User: What surface of the target, bacterial small ribosomal subunit protein bS18, does this antibody Fv cover?
Target: MAARPFFRRRKTDPFEGQNAPTIDYKDVKLLQRYVSERGKIVPSRITAVGAKNQRKLARAIKRARFLALLPYAVK
Starting design: VH: QVQLQESGPGLVKPSQTLSLTCTVSGGSIGGILNSWSWIRQPPGKGLEWIGVIIYGGLTFYSPSLKSRVSISWDTSKNQFSLKLSSVTPADTAVYYCARNGRSGDAVYLAYWGQGTMVTVSS VL: QSALTQPPSVSGTPGQSVTISCAGANNGGGRLYYVSWYQQLPGTAPKLMIYKVSYRPSGIPDRFSGSKSGNTASLTISGLQAEDEADYYCASQQIGLTTVFGTGTKLTVL

Folding the sequences together gives this model.
Amino acid sequence: MAARPFFRRRKTDPFEGQNAPTIDYKDVKLLQRYVSERGKIVPSRITAVGAKNQRKLARAIKRARFLALLPYAVK
Amino acid sequence: QVQLQESGPGLVKPSQTLSLTCTVSGGSIGGILNSWSWIRQPPGKGLEWIGVIIYGGLTFYSPSLKSRVSISWDTSKNQFSLKLSSVTPADTAVYYCARNGRSGDAVYLAYWGQGTMVTVSS
Amino acid sequence: QSALTQPPSVSGTPGQSVTISCAGANNGGGRLYYVSWYQQLPGTAPKLMIYKVSYRPSGIPDRFSGSKSGNTASLTISGLQAEDEADYYCASQQIGLTTVFGTGTKLTVL
Repeated sequence: MAARPFFRRRKTDPFEGQNAPTIDYKDVKLLQRYVSERGKIVPSRITAVGAKNQRKLARAIKRARFLALLPYAVK
Repeated sequence: QVQLQESGPGLVKPSQTLSLTCTVSGGSIGGILNSWSWIRQPPGKGLEWIGVIIYGGLTFYSPSLKSRVSISWDTSKNQFSLKLSSVTPADTAVYYCARNGRSGDAVYLAYWGQGTMVTVSS
Repeated sequence: QSALTQPPSVSGTPGQSVTISCAGANNGGGRLYYVSWYQQLPGTAPKLMIYKVSYRPSGIPDRFSGSKSGNTASLTISGLQAEDEADYYCASQQIGLTTVFGTGTKLTVL
């Protein structure tokens, strides 16, 4: 079985630029794209999210979880 | 003990907006972990979840009803409300309000009102 | 949003155990996350029997138990009693605070 290819590190931060989406704890569909099946926040080396926006993303995800908007996977 | 009571018209004509209010007693509607749901049940049929309102007035709706439904609250009256627009006879049902319970990140329908029958007919 | 699949009816005699299944899809809006179970006696509002797959609220007899394996949840009622005759619904929490109910099961106690 061939290994999955890594994304090349040339992508820009998806939260930078004129048409970038806003990081918002209420935007569950957006946040869901940055959470793995096991409930971990996808590492920035995969997503190309910059350090500042990664911290914003982590805070938004934490708040969404506090409000039960993003349940963890059930064992 | 939290208690919930649905109120509103029992008869609504087609194409009008169905409007119901749930009055909450024995607890505050506006607490940060409180969430409040609407559910309906057509006669002789199963339960259908409609939507929820949570802290900050944020709402989430069933995809099948999202285009026609609005849930709001009035924290000063300790009430939350359902509006369903453009009703048809298929919207005839018993309507329940409920308070969600929470255990960690699990959410469930812990306390239910008695339900109110709404008939949509000419 | 597809309803979760339950058998339309099950039956048993007093003292037996019965199991009611609740099946979701393997993806999307029918996937099982946290499951809860509701009993509805004729003419009444539903009552929570099980939450978070297997937990009983205070006041619910321990003869009611819940479990989940894969994308199927189960409610088991042991020591069946006449008063258990009711409709039973499962529900699964979905991502984004939405909830999906099962199709419902009529339990008849013979």

Reply: It covers a largely hydrophobic stretch running from helical Phe66 and Leu67 into the loop from Ala68 to Val74, along with nearby Lys26, Val28 and Gln32. All structures and changes in binding here are computed, and none is confirmed by measurement.

H: and L: mark the binder's heavy and light chains, each numbered sequentially, and unprefixed residues belong to the target. Each variant is compared with the baseline, the best design up to that point.

User: Is this binder improved by H:L33Q?

Reply: It appears not; predicted binding is about the same. In CDR-H1, H:Leu33 rests against Phe66. Glutamine keeps that contact and adds a hydrogen bond to the Phe66 backbone, perhaps gaining only enough to repay the cost of taking a polar group out of water. The baseline keeps leucine.

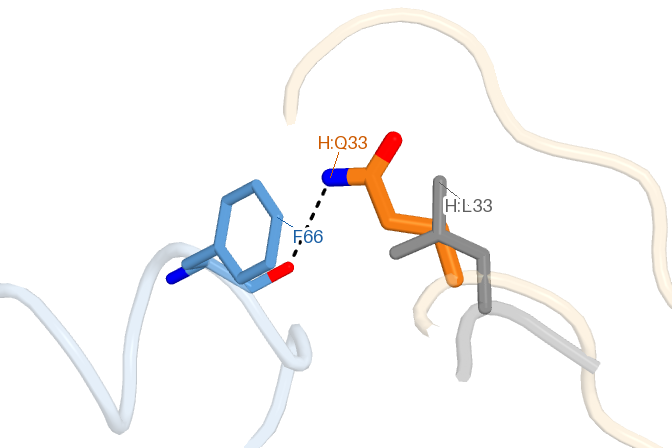
H:L33Q beside Phe66, with the old side chain in gray, the new one in orange and the target in blue. Throughout, dashed lines are the polar contacts of just the one model drawn; a bond that most other predictions lack is treated as absent in the text.

User: Does the L:Y33W variant bind less well than the baseline?

Reply: No, it is predicted to bind about as well. This CDR-L1 tyrosine only grazes Val74, whereas the larger tryptophan lies against Pro71. H:Asp105 gains contact with Tyr72, but L:Tyr34 loses Val74. It looks like an even trade, and tyrosine stays.

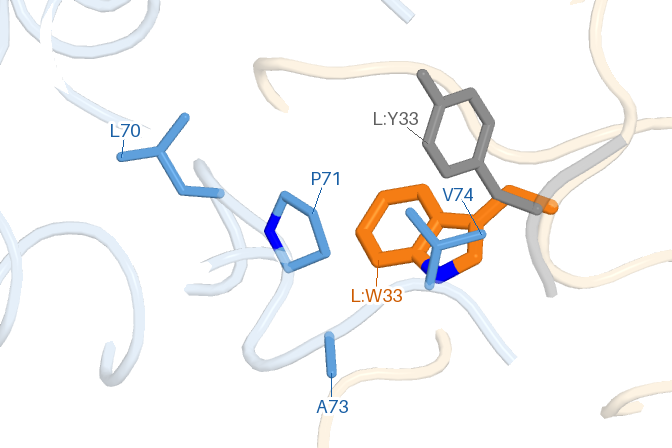
L:Y33W with Leu70, Pro71, Ala73 and Val74.

User: I'm tempted to drop the combination of H:D105V, L:I95V, L:G96D and L:L97I. Would that mean missing a better binder?

Reply: No, drop it; predicted binding declines. In the baseline, H:Asp105 of CDR-H3 touches Pro71 and hydrogen-bonds to the Tyr72 backbone. In CDR-L3, L:Ile95 meets Gln32 and Pro71, L:Gly96 forms a backbone-to-backbone hydrogen bond with Leu69, and L:Leu97 covers Ala68 and Leu69. The variant has no reliable modelled placement, and the loss cannot be assigned to any one substitution.

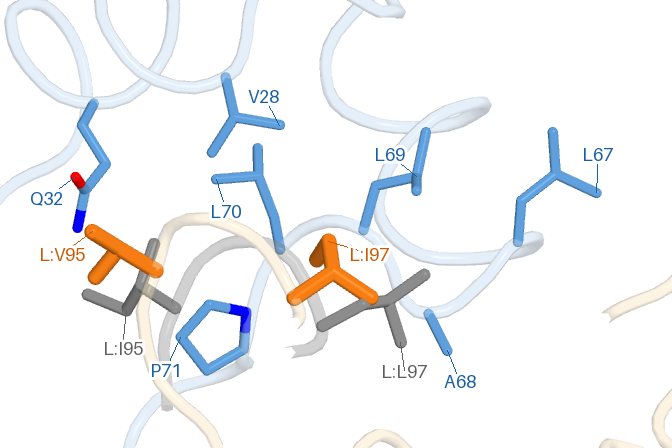
L:L97I and L:I95V near Val28, Gln32 and the stretch from Leu67 to Pro71.

User: Are H:L33I, L:G96T and L:L97R together expected to increase affinity?

Reply: No; a decrease is expected. They alter the CDR-H1 contact with Phe66 and the CDR-L3 hold on Ala68 and Leu69, and the resulting pose is uncertain. A branched threonine replacing glycine, or a charge against hydrophobic residues, could each be costly, but this variant does not separate them.

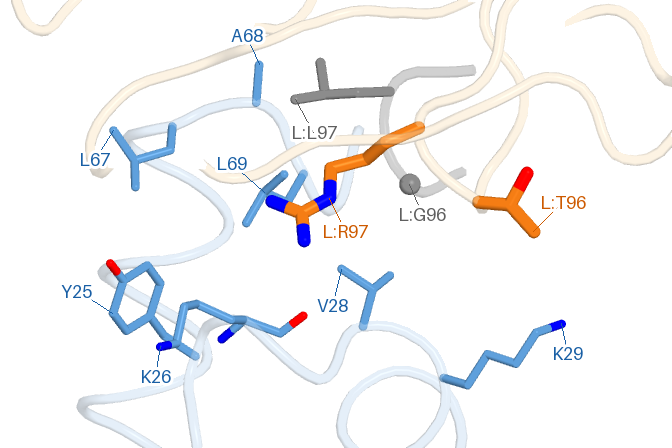
L:L97R and L:G96T, overlaid on the earlier design's pose, near Val28, Ala68 and Leu69.

User: Does H:I54L improve the binder?

Reply: It appears so; predicted binding is stronger, and this becomes the baseline. In CDR-H2, isoleucine brushes Leu69, while leucine lightly reaches both Leu67 and Leu69. Elsewhere, L:Arg31 gains a salt bridge with Glu37. Moving the side chain's branch outward may suit this hydrophobic patch, though such faint contacts hardly explain the gain.

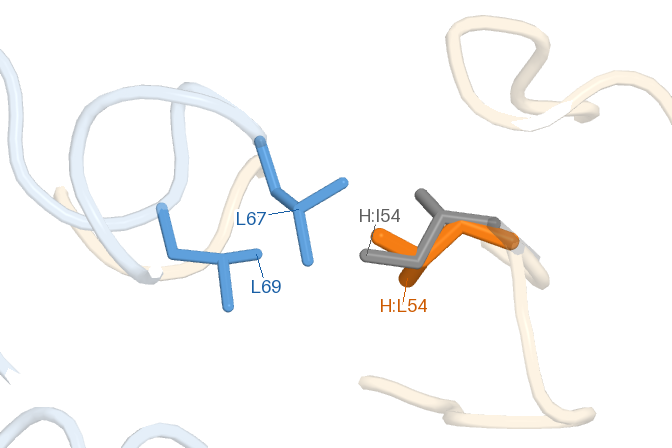
H:I54L beside Leu67 and Leu69.

User: Does a variant with H:R102K, L:G29Q, L:G96N and L:L97H bind less well than the new baseline?

Reply: Yes, far less well in the prediction, so it is set aside. H:Arg102 of CDR-H3 hydrogen-bonds to the Phe66 backbone and touches Ala68, while L:Gly29 of CDR-L1 has no lasting contact. The CDR-L3 pair at Ala68 and Leu69 is also replaced. Disturbing both loops may be too much, but without a dependable pose the cause stays open.

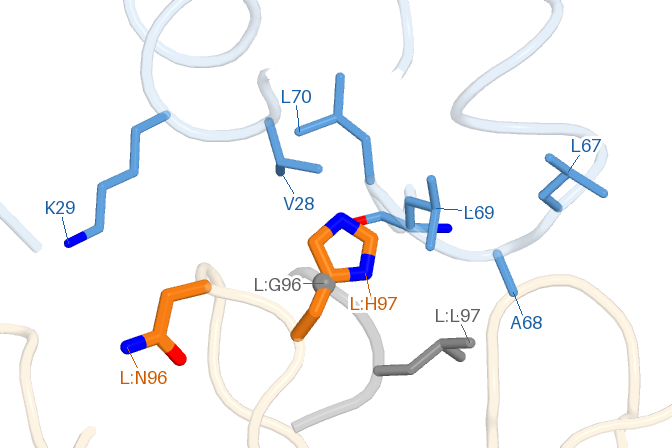
L:L97H and L:G96N, overlaid on the earlier design's pose, near Val28, Ala68 and Leu69.

User: Would I miss a better binder by leaving out L:I95L?

Reply: No, it is predicted to bind about the same. Isoleucine at this CDR-L3 position contacts Val28 and Gln32; leucine contacts Gln32 and Leu70. The salt bridge from L:Arg31 to Glu37 disappears, as does the contact of L:Tyr33 with Pro71. Either hydrophobic shape seems acceptable, and the baseline is unchanged.

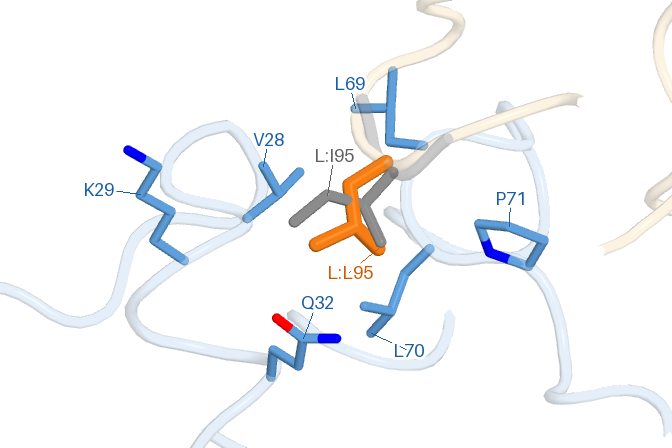
L:I95L among Val28, Lys29, Gln32, Leu70 and Pro71.

User: Is H:L58R expected to increase affinity?

Reply: No; a large decrease is expected, so leucine stays. H:Leu58 in CDR-H2 lies against Lys26, whose long hydrocarbon stem can offer a nonpolar surface. Arginine may spoil that fit and bring like charges together, although its position cannot be modelled with confidence.

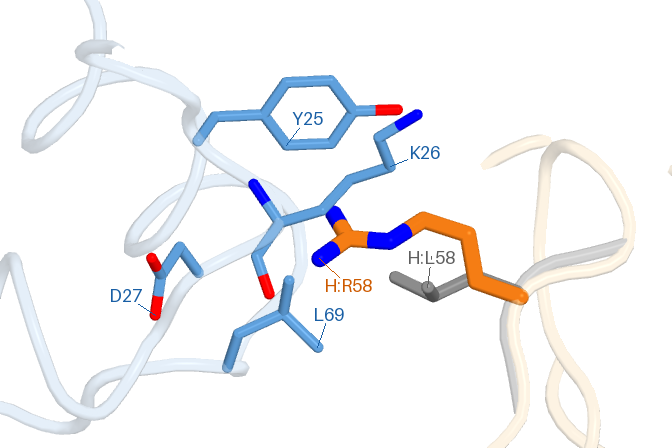
H:L58R, overlaid on the earlier design's pose, with Tyr25, Lys26, Asp27 and Leu69.

User: Is the binder improved by H:D105G?

Reply: It appears not; predicted binding worsens. The CDR-H3 aspartate hydrogen-bonds to the Tyr72 backbone, and with glycine there is no trustworthy pose. Removing the side chain may cost that bond or loosen the loop. The baseline stands.

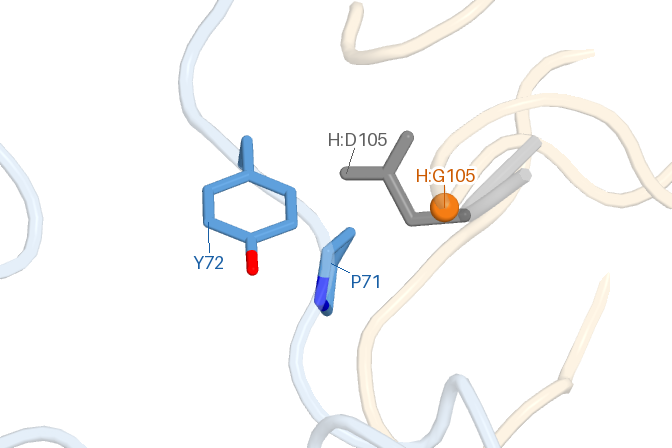
H:D105G near Pro71 and Tyr72.

User: Does combining H:I32V, H:Y55F, H:V107H and L:R31Y weaken binding?

Reply: Yes, the predicted loss is large, and none is kept. In the baseline, H:Ile32 of CDR-H1 contacts Phe66, H:Tyr55 of CDR-H2 has no consistent partner, H:Val107 of CDR-H3 skims Ala68, and L:Arg31 pairs with Glu37. Less cover on Phe66 and removal of the arginine's charge are plausible costs, but the pose is unresolved and no substitution is isolated.

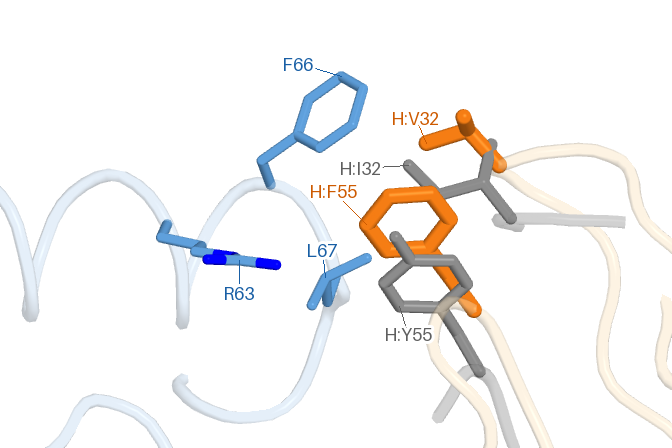
H:I32V and H:Y55F near Arg63, Phe66 and Leu67.

User: I'm tempted to drop the variant with H:F60Y, L:L32N and L:I95L. Would I miss a better binder?

Reply: Yes, keep it; it is predicted to bind better, and all three enter the baseline. In CDR-H2, H:Phe60 contacts Val28 and Leu69. Tyrosine keeps Leu69 and hydrogen-bonds to the Lys26 backbone, plausibly through its added hydroxyl. In CDR-L1, L:Asn32 reaches Pro71, where leucine had no stable contact. L:Leu95 retains Gln32 but not Val28.

H:Asp105 also gains contact with Tyr72, while the Glu37 salt bridge is lost. Since L:I95L alone is neutral, the other two probably contribute, though their shares are unknown.

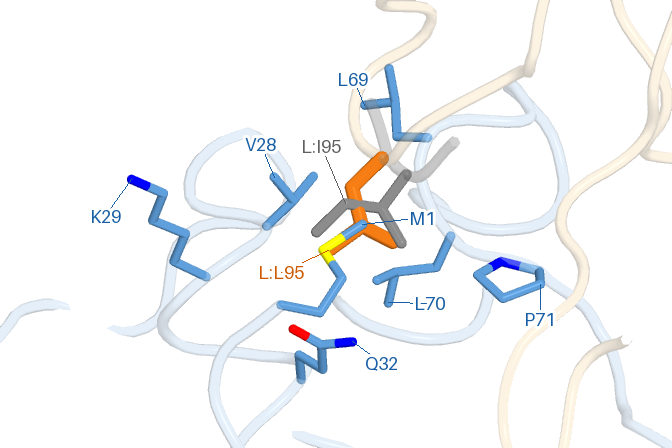
L:I95L with Val28, Lys29, Gln32, Leu70 and Pro71.

User: Is L:G96W expected to raise affinity?

Reply: No; a large decrease is expected. Tryptophan preserves the CDR-L3 backbone bond to Leu69 and adds contact with Val28, while L:Leu95 gains Pro71, so the contacts do not explain the loss. The loop may need glycine's small size or backbone freedom, which would fit the weaker predictions for the combinations carrying aspartate, threonine or asparagine here. Glycine stays.

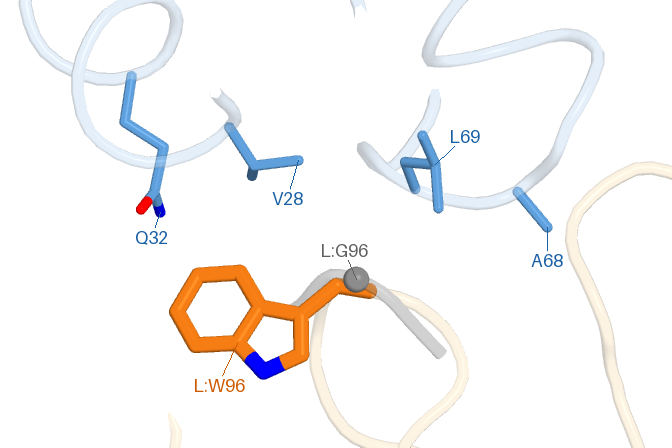
L:G96W with Val28, Gln32, Ala68 and Leu69.

User: Is the binder improved by L:L97I?

Reply: It appears not; predicted binding worsens, and leucine is retained. Leucine in this CDR-L3 position spans Ala68 and Leu69, while isoleucine keeps only Leu69. H:Asp105 picks up Pro71, evidently without making up the difference. As the two side chains are isomers, shape seems to matter beyond hydrophobicity.

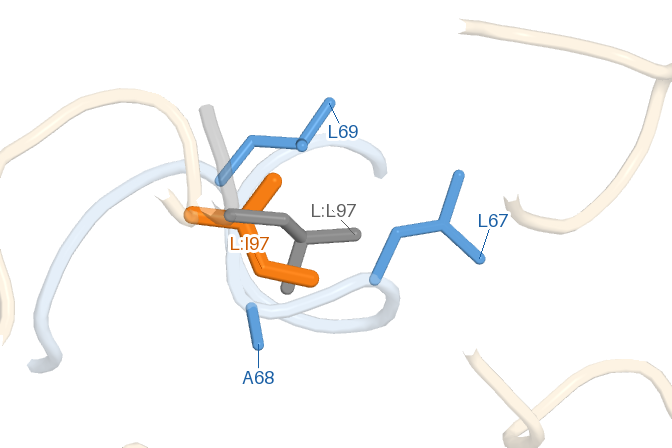
L:L97I beside Leu67, Ala68 and Leu69.

User: Does the H:Y60K variant bind less well than the baseline?

Reply: Yes, less well by prediction, so tyrosine stays. Lysine gives up the hydrogen bond to the Lys26 backbone and only grazes Lys26, Val28 and Leu69. New contacts appear elsewhere: H:Tyr55 with Leu67, H:Leu58 with Leu69, and L:Leu95 with Pro71. Even so, a flexible, charged chain seems a poor replacement for a CDR-H2 ring resting on Leu69.

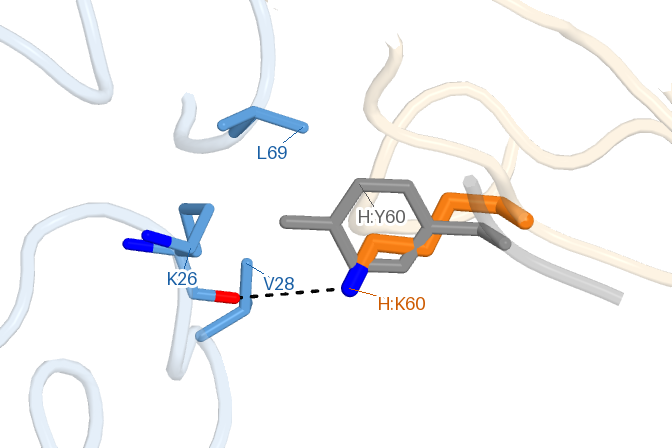
H:Y60K with Lys26, Val28 and Leu69.

User: Would dropping H:L58E mean missing a better binder?

Reply: No, drop it; predicted binding declines sharply. Glutamate might seem a natural partner for Lys26, yet replacing the leucine that lies against it leaves no convincing pose. With both arginine and glutamate faring so poorly, the likelier explanation is a need for nonpolar contact, whichever charge is offered.

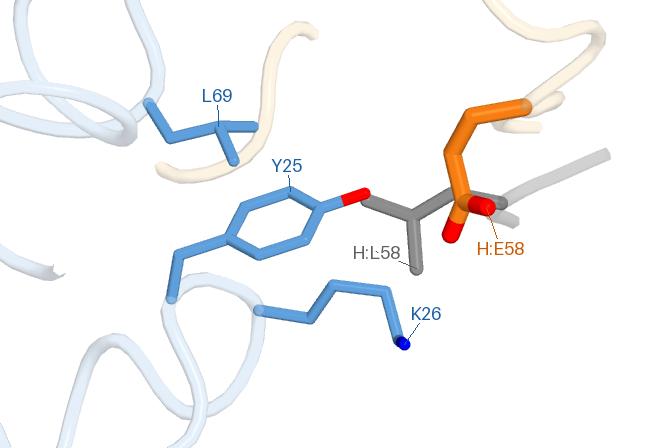
H:L58E near Tyr25, Lys26 and Leu69.

User: Are H:G30S, H:L33Q, H:Y108F and L:Q93V together expected to increase affinity?

Reply: Yes, an increase is expected, and the set joins the baseline. H:Gln33 again keeps the Phe66 contact and adds a hydrogen bond to its backbone. H:30 in CDR-H1 and H:108 in CDR-H3 make no sustained contact before or after. In CDR-L3, L:Val93 gives up glutamine's faint touch on Ala68, while elsewhere H:Leu54 settles against Leu69. H:L33Q alone is neutral in the starting design, so indirect effects on loop shape may be involved, and no single substitution earns the credit.

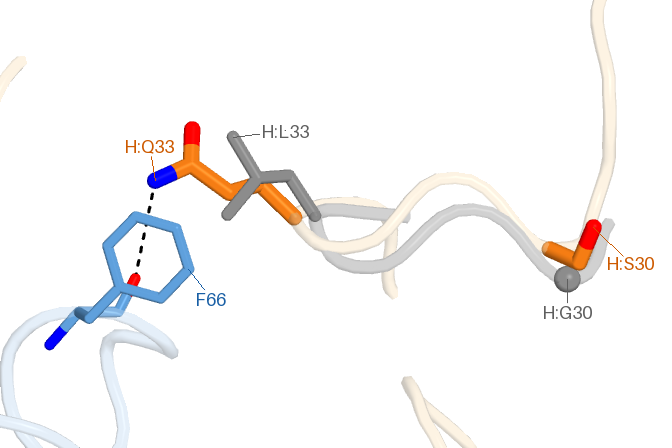
H:L33Q and H:G30S near Phe66.

User: Is this binder improved by H:D105S?

Reply: It appears so; predicted binding is stronger, and serine is carried forward. It keeps the hydrogen bond to the Tyr72 backbone while shedding aspartate's other contact with that residue. L:Arg31 now lies against Gln32 and hydrogen-bonds to the backbones of Gln32 and Val35. In exchange, H:Leu54 loses Leu69, H:Arg102 loses a hydrogen bond to Tyr72, and L:Leu95 loses Leu70. Given the decline with glycine, a small, neutral side chain that can still hydrogen-bond may suit this CDR-H3 position.

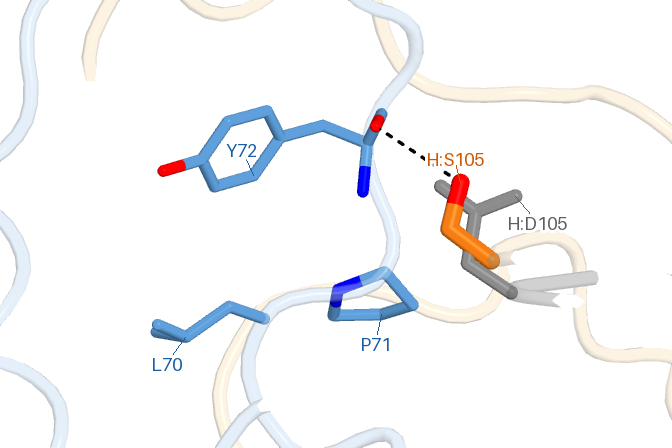
H:D105S with Leu70, Pro71 and Tyr72.

User: Which design is best overall?

Reply: This last one, which is predicted to bind far better than the start and has a confidently modelled interface. It carries H:G30S, H:L33Q, H:I54L, H:F60Y, H:D105S, H:Y108F, L:L32N, L:Q93V and L:I95L.
Final design: VH: QVQLQESGPGLVKPSQTLSLTCTVSGGSISGIQNSWSWIRQPPGKGLEWIGVILYGGLTYYSPSLKSRVSISWDTSKNQFSLKLSSVTPADTAVYYCARNGRSGSAVFLAYWGQGTMVTVSS VL: QSALTQPPSVSGTPGQSVTISCAGANNGGGRNYYVSWYQQLPGTAPKLMIYKVSYRPSGIPDRFSGSKSGNTASLTISGLQAEDEADYYCASVQLGLTTVFGTGTKLTVL

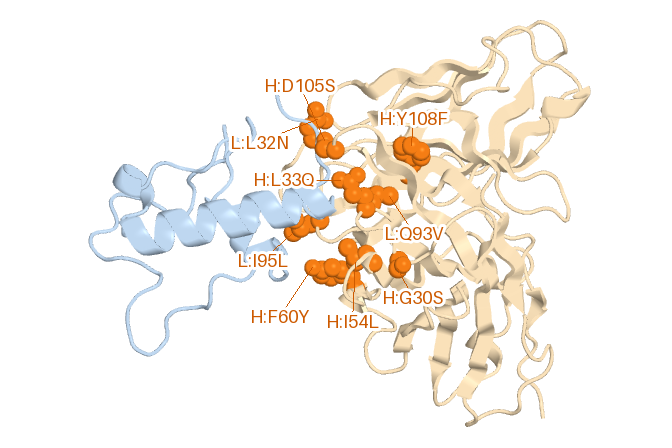
The whole final complex, with the target in pale blue, the binder in pale orange and side chains that differ from the start as orange spheres.

User: What does this target want from a binder?

Reply: The predictions favor close nonpolar contact around Phe66 to Leu69, combined with hydrogen bonds to the target's backbone. In the final model, H:Ile32 and H:Gln33 cover Phe66, H:Tyr55 meets Leu67, and H:Gln33 and H:Arg102 bond to the Phe66 backbone. CDR-L1 lies along Pro71 to Ala73, with L:Arg31 bonding to the backbones of Gln32, Val35 and Ser36.

Single substitutions give the clearest preferences: leucine at H:58 against Lys26, an aromatic ring at H:60 over Leu69, a small polar residue at H:105 by Tyr72, glycine at L:96, and leucine at L:97 across Ala68 and Leu69. Leucine has the edge over isoleucine at H:54, while L:95 accepts either.

The predictions argue against either charge at H:58, lysine at H:60, glycine at H:105, bulk at L:96, and even the modest switch to isoleucine at L:97.